Side-chain swaps in a minibinder for a NIPSNAP domain-containing protein

Our target is a NIPSNAP domain-containing protein from Alphaproteobacteria.

Target sequence: MIVEMRIYTLSFGSMVRYFELYRNLGQAIQWRTLGSPLGYYATEVGDLNQIVHLWRYASFADRAARRSALWQDAGWLAFAEAISPIIMAQESRLMIDAPLTSPEAHE

Starting binder sequence: MSEALKILKGDPDFSYSVENLGNGLFVMYFKAKNFSLELGYDQKEAPTYDPDIDLSKLSREELEKYMDENDIADLVLDSFRI

Here is the predicted structure of the unmutated complex.
């Protein structure tokens, strides 16, 4: 299993417009194609204007296949084009499982 | 060289680096204009696993070849998209 955290930095004052576009154009497509996100968040109003969202995939290959299907969807392409002017920057962190041991393993 | 790597290297704002975390774990950092990716990478899961290779010490040419052979260039290019 892998987890991807994506962070979008929006132009100032664009938070309401982003979620109007997302709810109306992108959300249903993204959620049925990638599955439900682990979380989808907005930062506080003001100068921080960031969207933070997390996705779980079975593997890098699963992520590649599902993102490919997403980017073949005409509705997704329309959403991406509509929000492109308000996204100023993007960050991603692709995380693997932490190499942890069960506390019981010490007994 | 893959098409993904050609596109990435053609971008004047593209850069990358690797940090060794120990025990076959690495973080790969990729940057471009208004974009960044941190990729946690377990070398033991690589298609071309070699326990003696320290990815953080490879030359640029060697690391780029590794990225093509292990589908990392494709992953990075895809991550640029929303």
């Amino acid at each position: 299993m892998i987890v991807e955290m994506r962070i979008y930095t929006l132009s100032f004052g664009s938070m309401v417009r982003y979620f109007e576009l997302y709810r109306n154009l992108g959300q249903a497509i993204q959620w049925r194609t990638l599955g439900s996100p682990l979380g989808y968040y907005a930062t506080e109003v003001g100068d921080l204007n960031q969207i933070v969202h997390l996705w779980r995939y079975a593997s890098f290959a699963d992520r590649a296949a599902r993102r490919s299907a997403l980017w073949q969807d005409a509705g997704w392409l329309a959403f991406a084009e509509a929000i492109s002017p308000i996204i100023m920057a993007q960050e991603s962190r692709l995380m693997i499982d932490a190499p942890l041991t069960s506390p019981e393993a010490h007994e | 060289m893959s098409e993904a790597l050609k596109i990435l290297k053609g971008d004047p704002d593209f850069s990358y680096s690797v940090e060794n975390l120990g025990n076959g774990l690495f973080v790969m950092y990729f940057k471009a204009k208004n974009f960044s990716l941190e990729l946690g990478y377990d070398q033991k899961e690589a298609p071309t696993y070699d326990p003696d290779i320290d990815l953080s010490k490879l030359s640029r040419e060697e690391l780029e070849k590794y990225m093509d052979e292990n589908d990392i260039a494709d992953l990075v290019l895809d991550s640029f998209r929303i």

Every structure and binding change here is computed, and none has been checked by measurement.

We begin with S36N + D78K in the binder, and predicted binding is far weaker. Asn36 keeps Ser36's backbone hydrogen bonds to the target's Gln90 and Ser92. But Asp78, on a binder helix, forms salt bridges with target Arg63 and Arg67, whereas Lys78 only grazes Arg67. Putting a positive charge beside two arginines is the likelier cause, though the swaps are not separated. The starting design remains the incumbent.

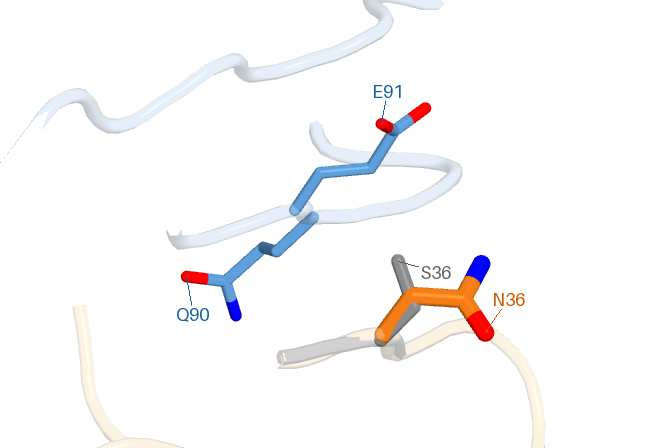
S36N near target Gln90 and Glu91, with the old side chain gray, the new one orange and target residues blue. These views use one predicted model apiece and draw its polar contacts as dashes; the text follows the consensus of the predictions, so the two can differ.

With L25V + I82M, predicted binding is about the same. Binder position 25 trades the target's Pro99 for Ile96. At the binder's tail, Met82 keeps Ile82's contacts with target Tyr8, Trp71 and Ile83 and adds Ala80 and Ile87, but loses a backbone hydrogen bond to Trp71. This greasy pocket seems to accept either side chain. The incumbent stays.

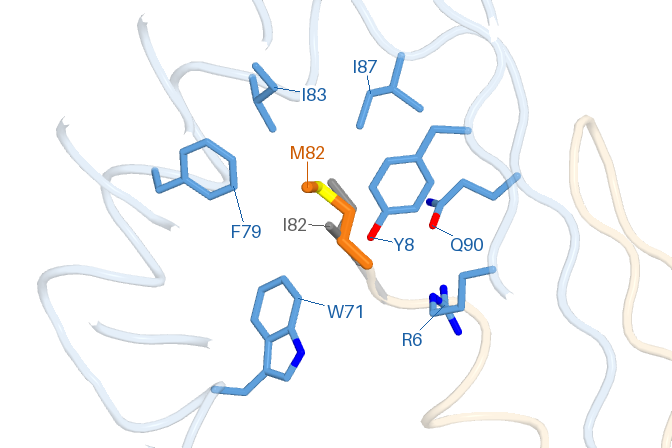
I82M among target Tyr8, Trp71, Ile83 and Ile87.

The candidate L25W + G40A + S79A is level with the incumbent by the score and is set aside. Binder Trp25 also shifts to target Ile96, and Ala40 preserves the backbone bond to target Leu94. Ala79, lacking a hydroxyl, gives up the hydrogen bond to target Arg63, which suggests that bond is dispensable.

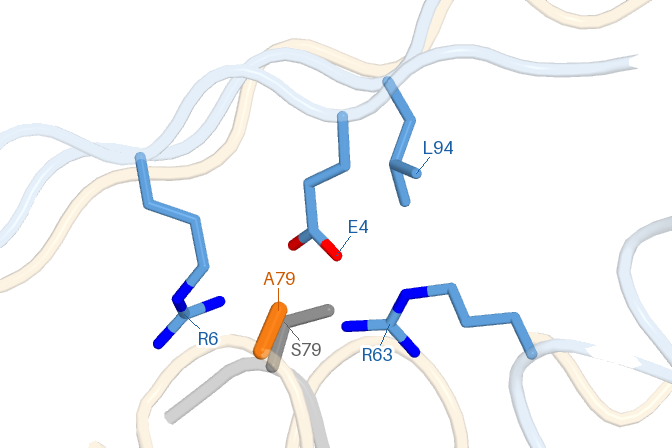
S79A with target Glu4, Arg6, Arg63 and Leu94.

F35Y + R81L is expected to leave affinity much as it is, so neither swap is kept. The binder's Tyr35 rests against target Gln90, as Phe35 does. Leu81, like Arg81, leans on target Trp71 and bonds through its backbone to Arg6, while its other backbone bond moves from Arg67 to Gln90. These contacts apparently need no positive charge.

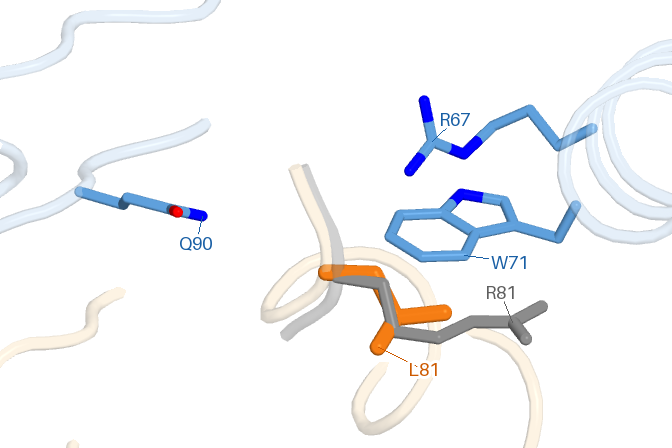
R81L beside target Arg67, Trp71 and Gln90.

Next comes L37Y + I82M, which is predicted to impair binding severely. The model cannot place this binder reliably, so we have no new contacts to read. Since Met82 was tolerated earlier, suspicion falls on Tyr37. The original Leu37 lies against target Ser92 and Leu94, where a rigid, hydroxyl-bearing ring may fit poorly.

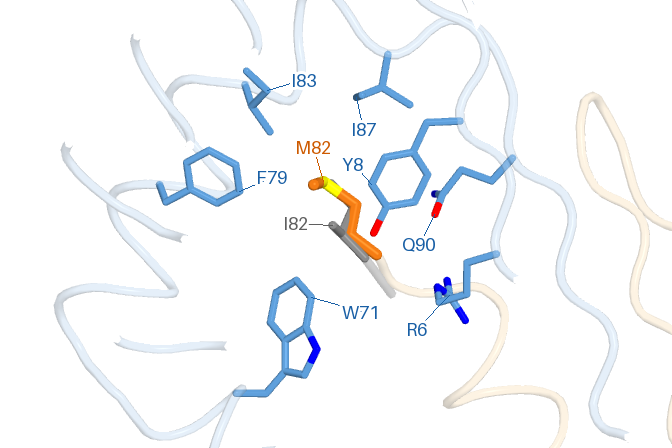
I82M with target Tyr8, Trp71, Ile83 and Ile87.

For L37M + E38V, predicted binding hardly moves, and the incumbent holds. The binder's flexible Met37 keeps both of leucine's contacts. Val38 loses Glu38's salt bridge to target Arg93 but retains the backbone bonds to Ser92 and Leu94, while binder Tyr41 gains contact with target Phe60. Strand pairing may matter more here than the salt bridge.

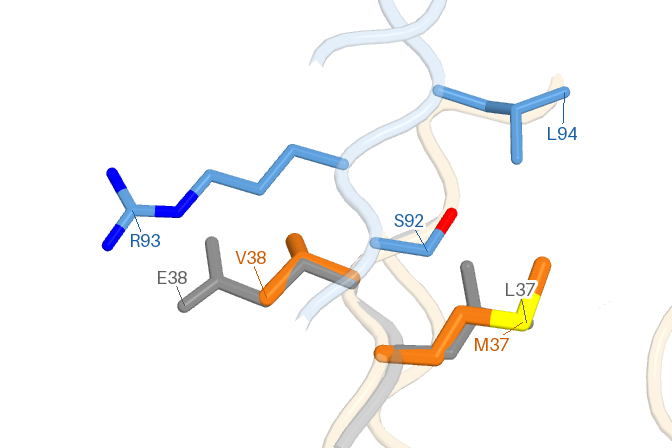
L37M + E38V along target Ser92, Arg93 and Leu94.

G24N + F35K is predicted to improve binding and becomes the incumbent. Binder position 24, in a loop, has no lasting target contact before or after, and Lys35 lies against target Gln90 as phenylalanine did. Farther off, binder Ser79 and Arg81 gain backbone bonds to Gln90 while losing bonds to Arg63 and Arg67, respectively, and binder Ile82 reaches target Ser84. Lysine may suit its polar neighbor, but we cannot credit either swap alone.

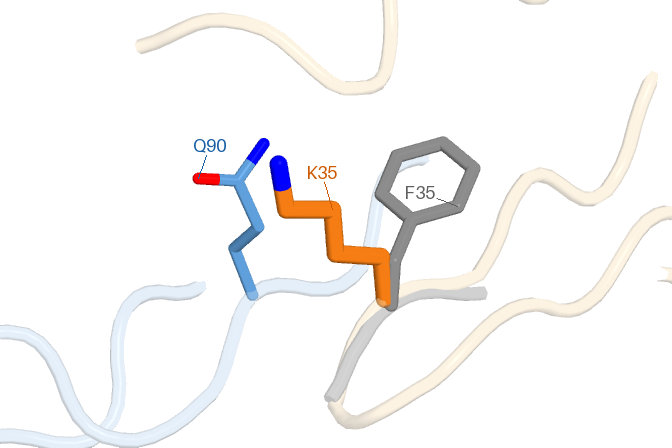
F35K next to target Gln90.

On this new background, D78W + S79D + R81L is far less likely to bind, by the model. No dependable arrangement of the complex emerges. Tryptophan cannot reproduce Asp78's salt bridges to target Arg63 and Arg67, a plausible cause given the Lys78 result. Asp79 could also disturb the binder's backbone bonds to target Arg6 and Gln90. We discard all three swaps.

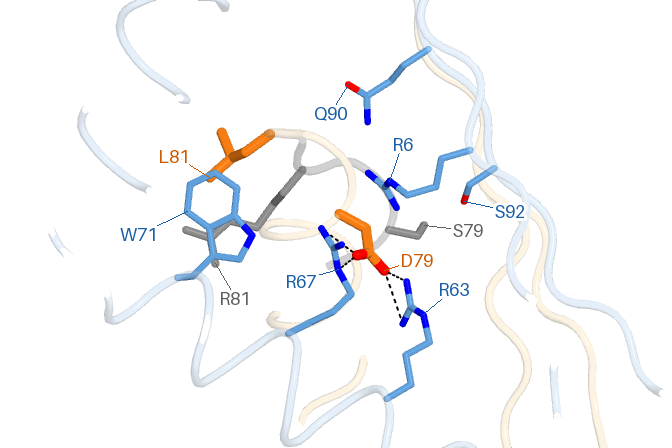
S79D + R81L with target Arg6, Arg63, Arg67, Trp71 and Gln90.

L37F + Y41F + L75H is expected to reduce affinity sharply. Binder Phe37 still meets target Ser92 and Leu94, and position 41 has no stable contact either way. Leu75 touches both Phe60 and Leu94 on the target, but His75 reaches only Phe60. A polar ring on this hydrophobic patch may be costly, as may another aromatic at 37.

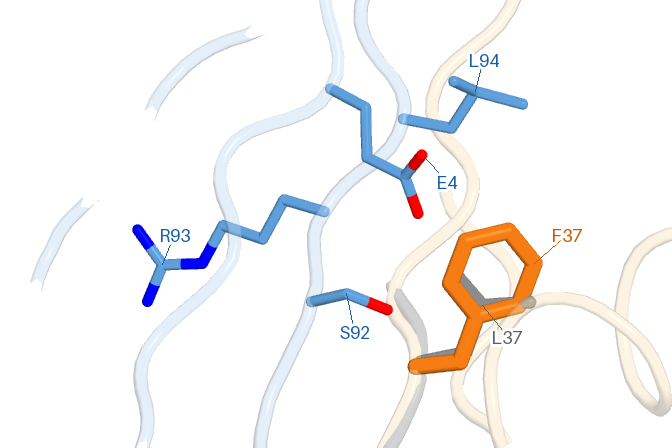
L37F with target Glu4, Ser92, Arg93 and Leu94.

V27M + K44R brings no real change in predicted binding and is dropped. Both binder positions, one in a strand and one in a loop, stay clear of the target with either side chain.

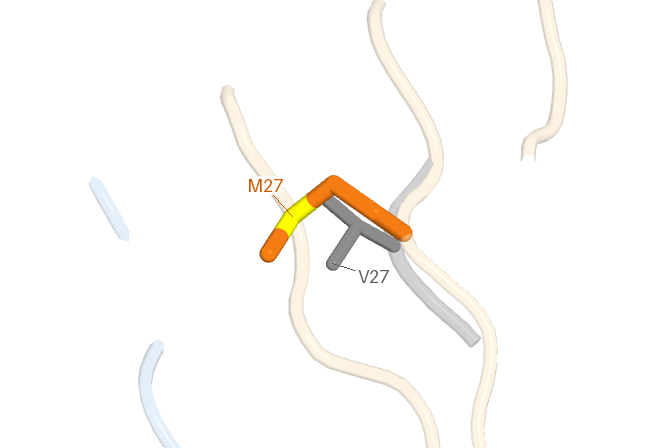
V27M, with no target residue close enough to draw.

The pair D42W + R81L is inferior by the score. Binder Asp42 only brushes target Ile96, while Trp42 settles against it. Leu81 preserves arginine's contacts, but binder Ile82 loses target Ala80. As Leu81 was tolerated alongside F35Y, Trp42 is the likelier culprit, though the contacts do not clearly show why.

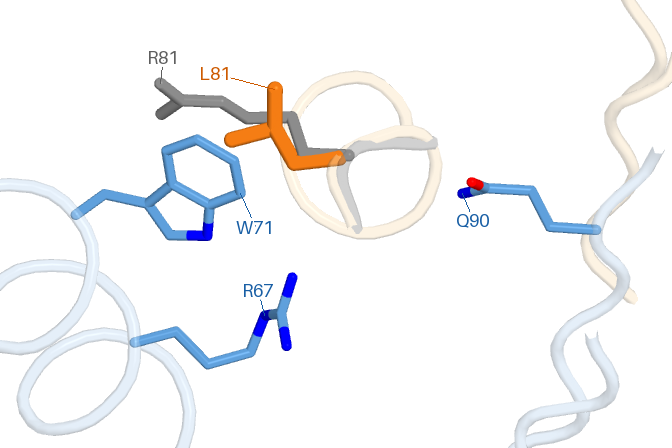
R81L near target Arg67, Trp71 and Gln90.

Predicted binding is essentially unchanged by N23D + P47E. Both swaps add negative charge to binder loops that make no sustained target contact. Binder Asn34 picks up a hydrogen bond to the backbone of target Met88, yet the incumbent stands.

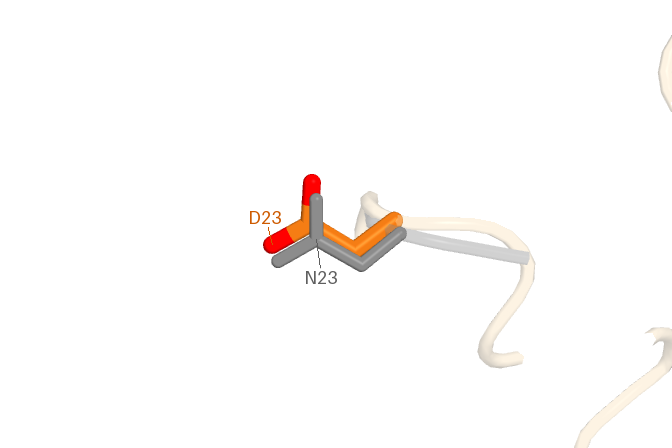
N23D, with no target residue near enough to show.

G40S + K44R + A73S is expected to enhance affinity, and it takes over as the incumbent. Binder Ser40 makes the same backbone bond to target Leu94 as glycine, while positions 44 and 73 remain off the interface. The contacts do not explain the gain. Serine might steady the strand better than flexible glycine, although alanine brought no evident gain in an earlier combination, and no swap is isolated.

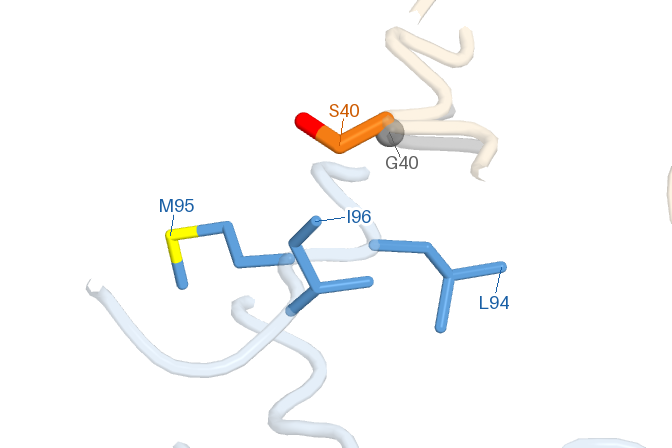
G40S alongside target Leu94, Met95 and Ile96.

With E38R + L39H, predicted binding is weaker. Binder Arg38 keeps the backbone pairing but replaces the salt bridge to target Arg93 with a nearby like charge. His39 still touches target Phe60 and Leu94, though it is more polar than leucine, and binder Leu75 loses target Arg63. Since valine was tolerated at 38, repulsion or the histidine seems a better explanation than the missing bridge.

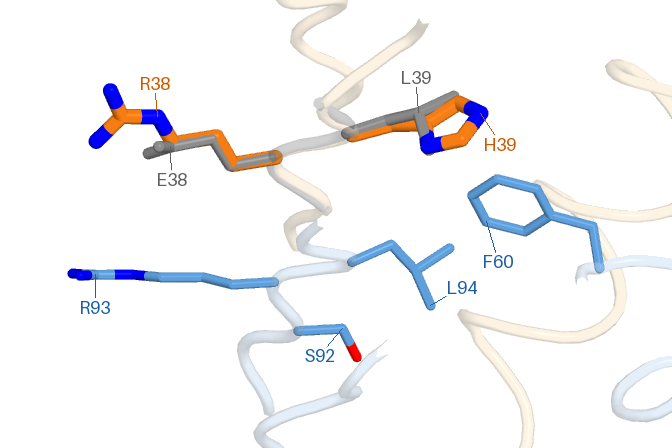
E38R + L39H facing target Phe60, Ser92, Arg93 and Leu94.

The candidate D11L + L63F is about as likely to bind as the incumbent, by the model, and is not adopted. Neither binder position engages the target. The bond from binder Asn34 to target Met88 reappears, again without predicted benefit.

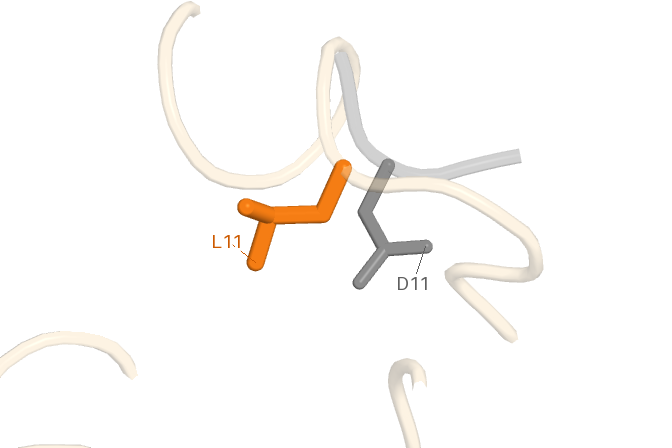
D11L, with no target residue within drawing range.

M1E + V27M + L63F makes little difference to predicted binding. All three binder positions lie outside the interface before and after the swaps, and the incumbent stays.

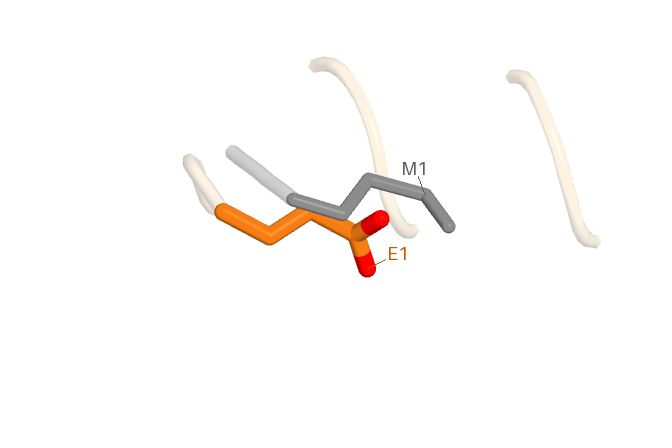
M1E, with no target residue close by.

The best design therefore carries G24N + F35K + G40S + K44R + A73S. It is superior to the start by the score, and its interface is modelled with confidence.

Final binder sequence: MSEALKILKGDPDFSYSVENLGNNLFVMYFKAKNKSLELSYDQREAPTYDPDIDLSKLSREELEKYMDENDISDLVLDSFRI

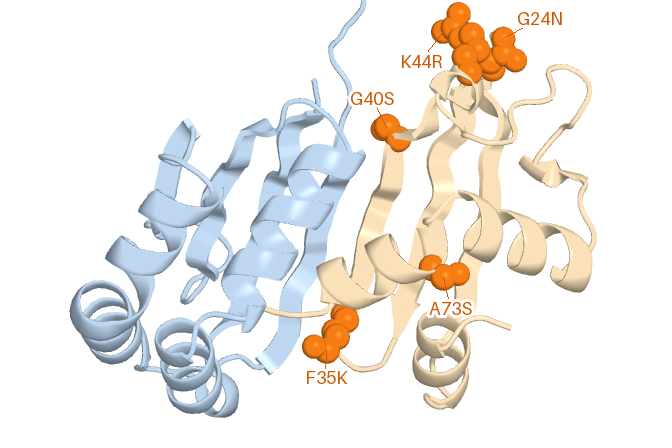
The whole final complex, with the target pale blue, the binder pale orange and side chains that differ from the start as orange spheres.

So what does this target want? The predictions favor a binder whose residues 34 to 40 pair, backbone to backbone, with the target strand from Gln90 to Leu94. They favor leucine or methionine at binder position 37, and leucine at 39 and 75 against target Phe60 and Leu94. They favor keeping Asp78 by target Arg63 and Arg67, and a tail that offers backbone bonds to target Arg6 and Gln90 and ends in isoleucine or methionine near Tyr8, Trp71 and Ile83. Binder positions 35, 38, 79 and 81 allow some variety, and Lys35 and Ser40 each arrive as part of a favored combination.

The predictions argue against aromatic rings at binder position 37, histidine at 39 or 75, tryptophan at 42 or 78, and positive charges at 38 or 78, facing the target's arginines. Each warning is an inference from swaps made together.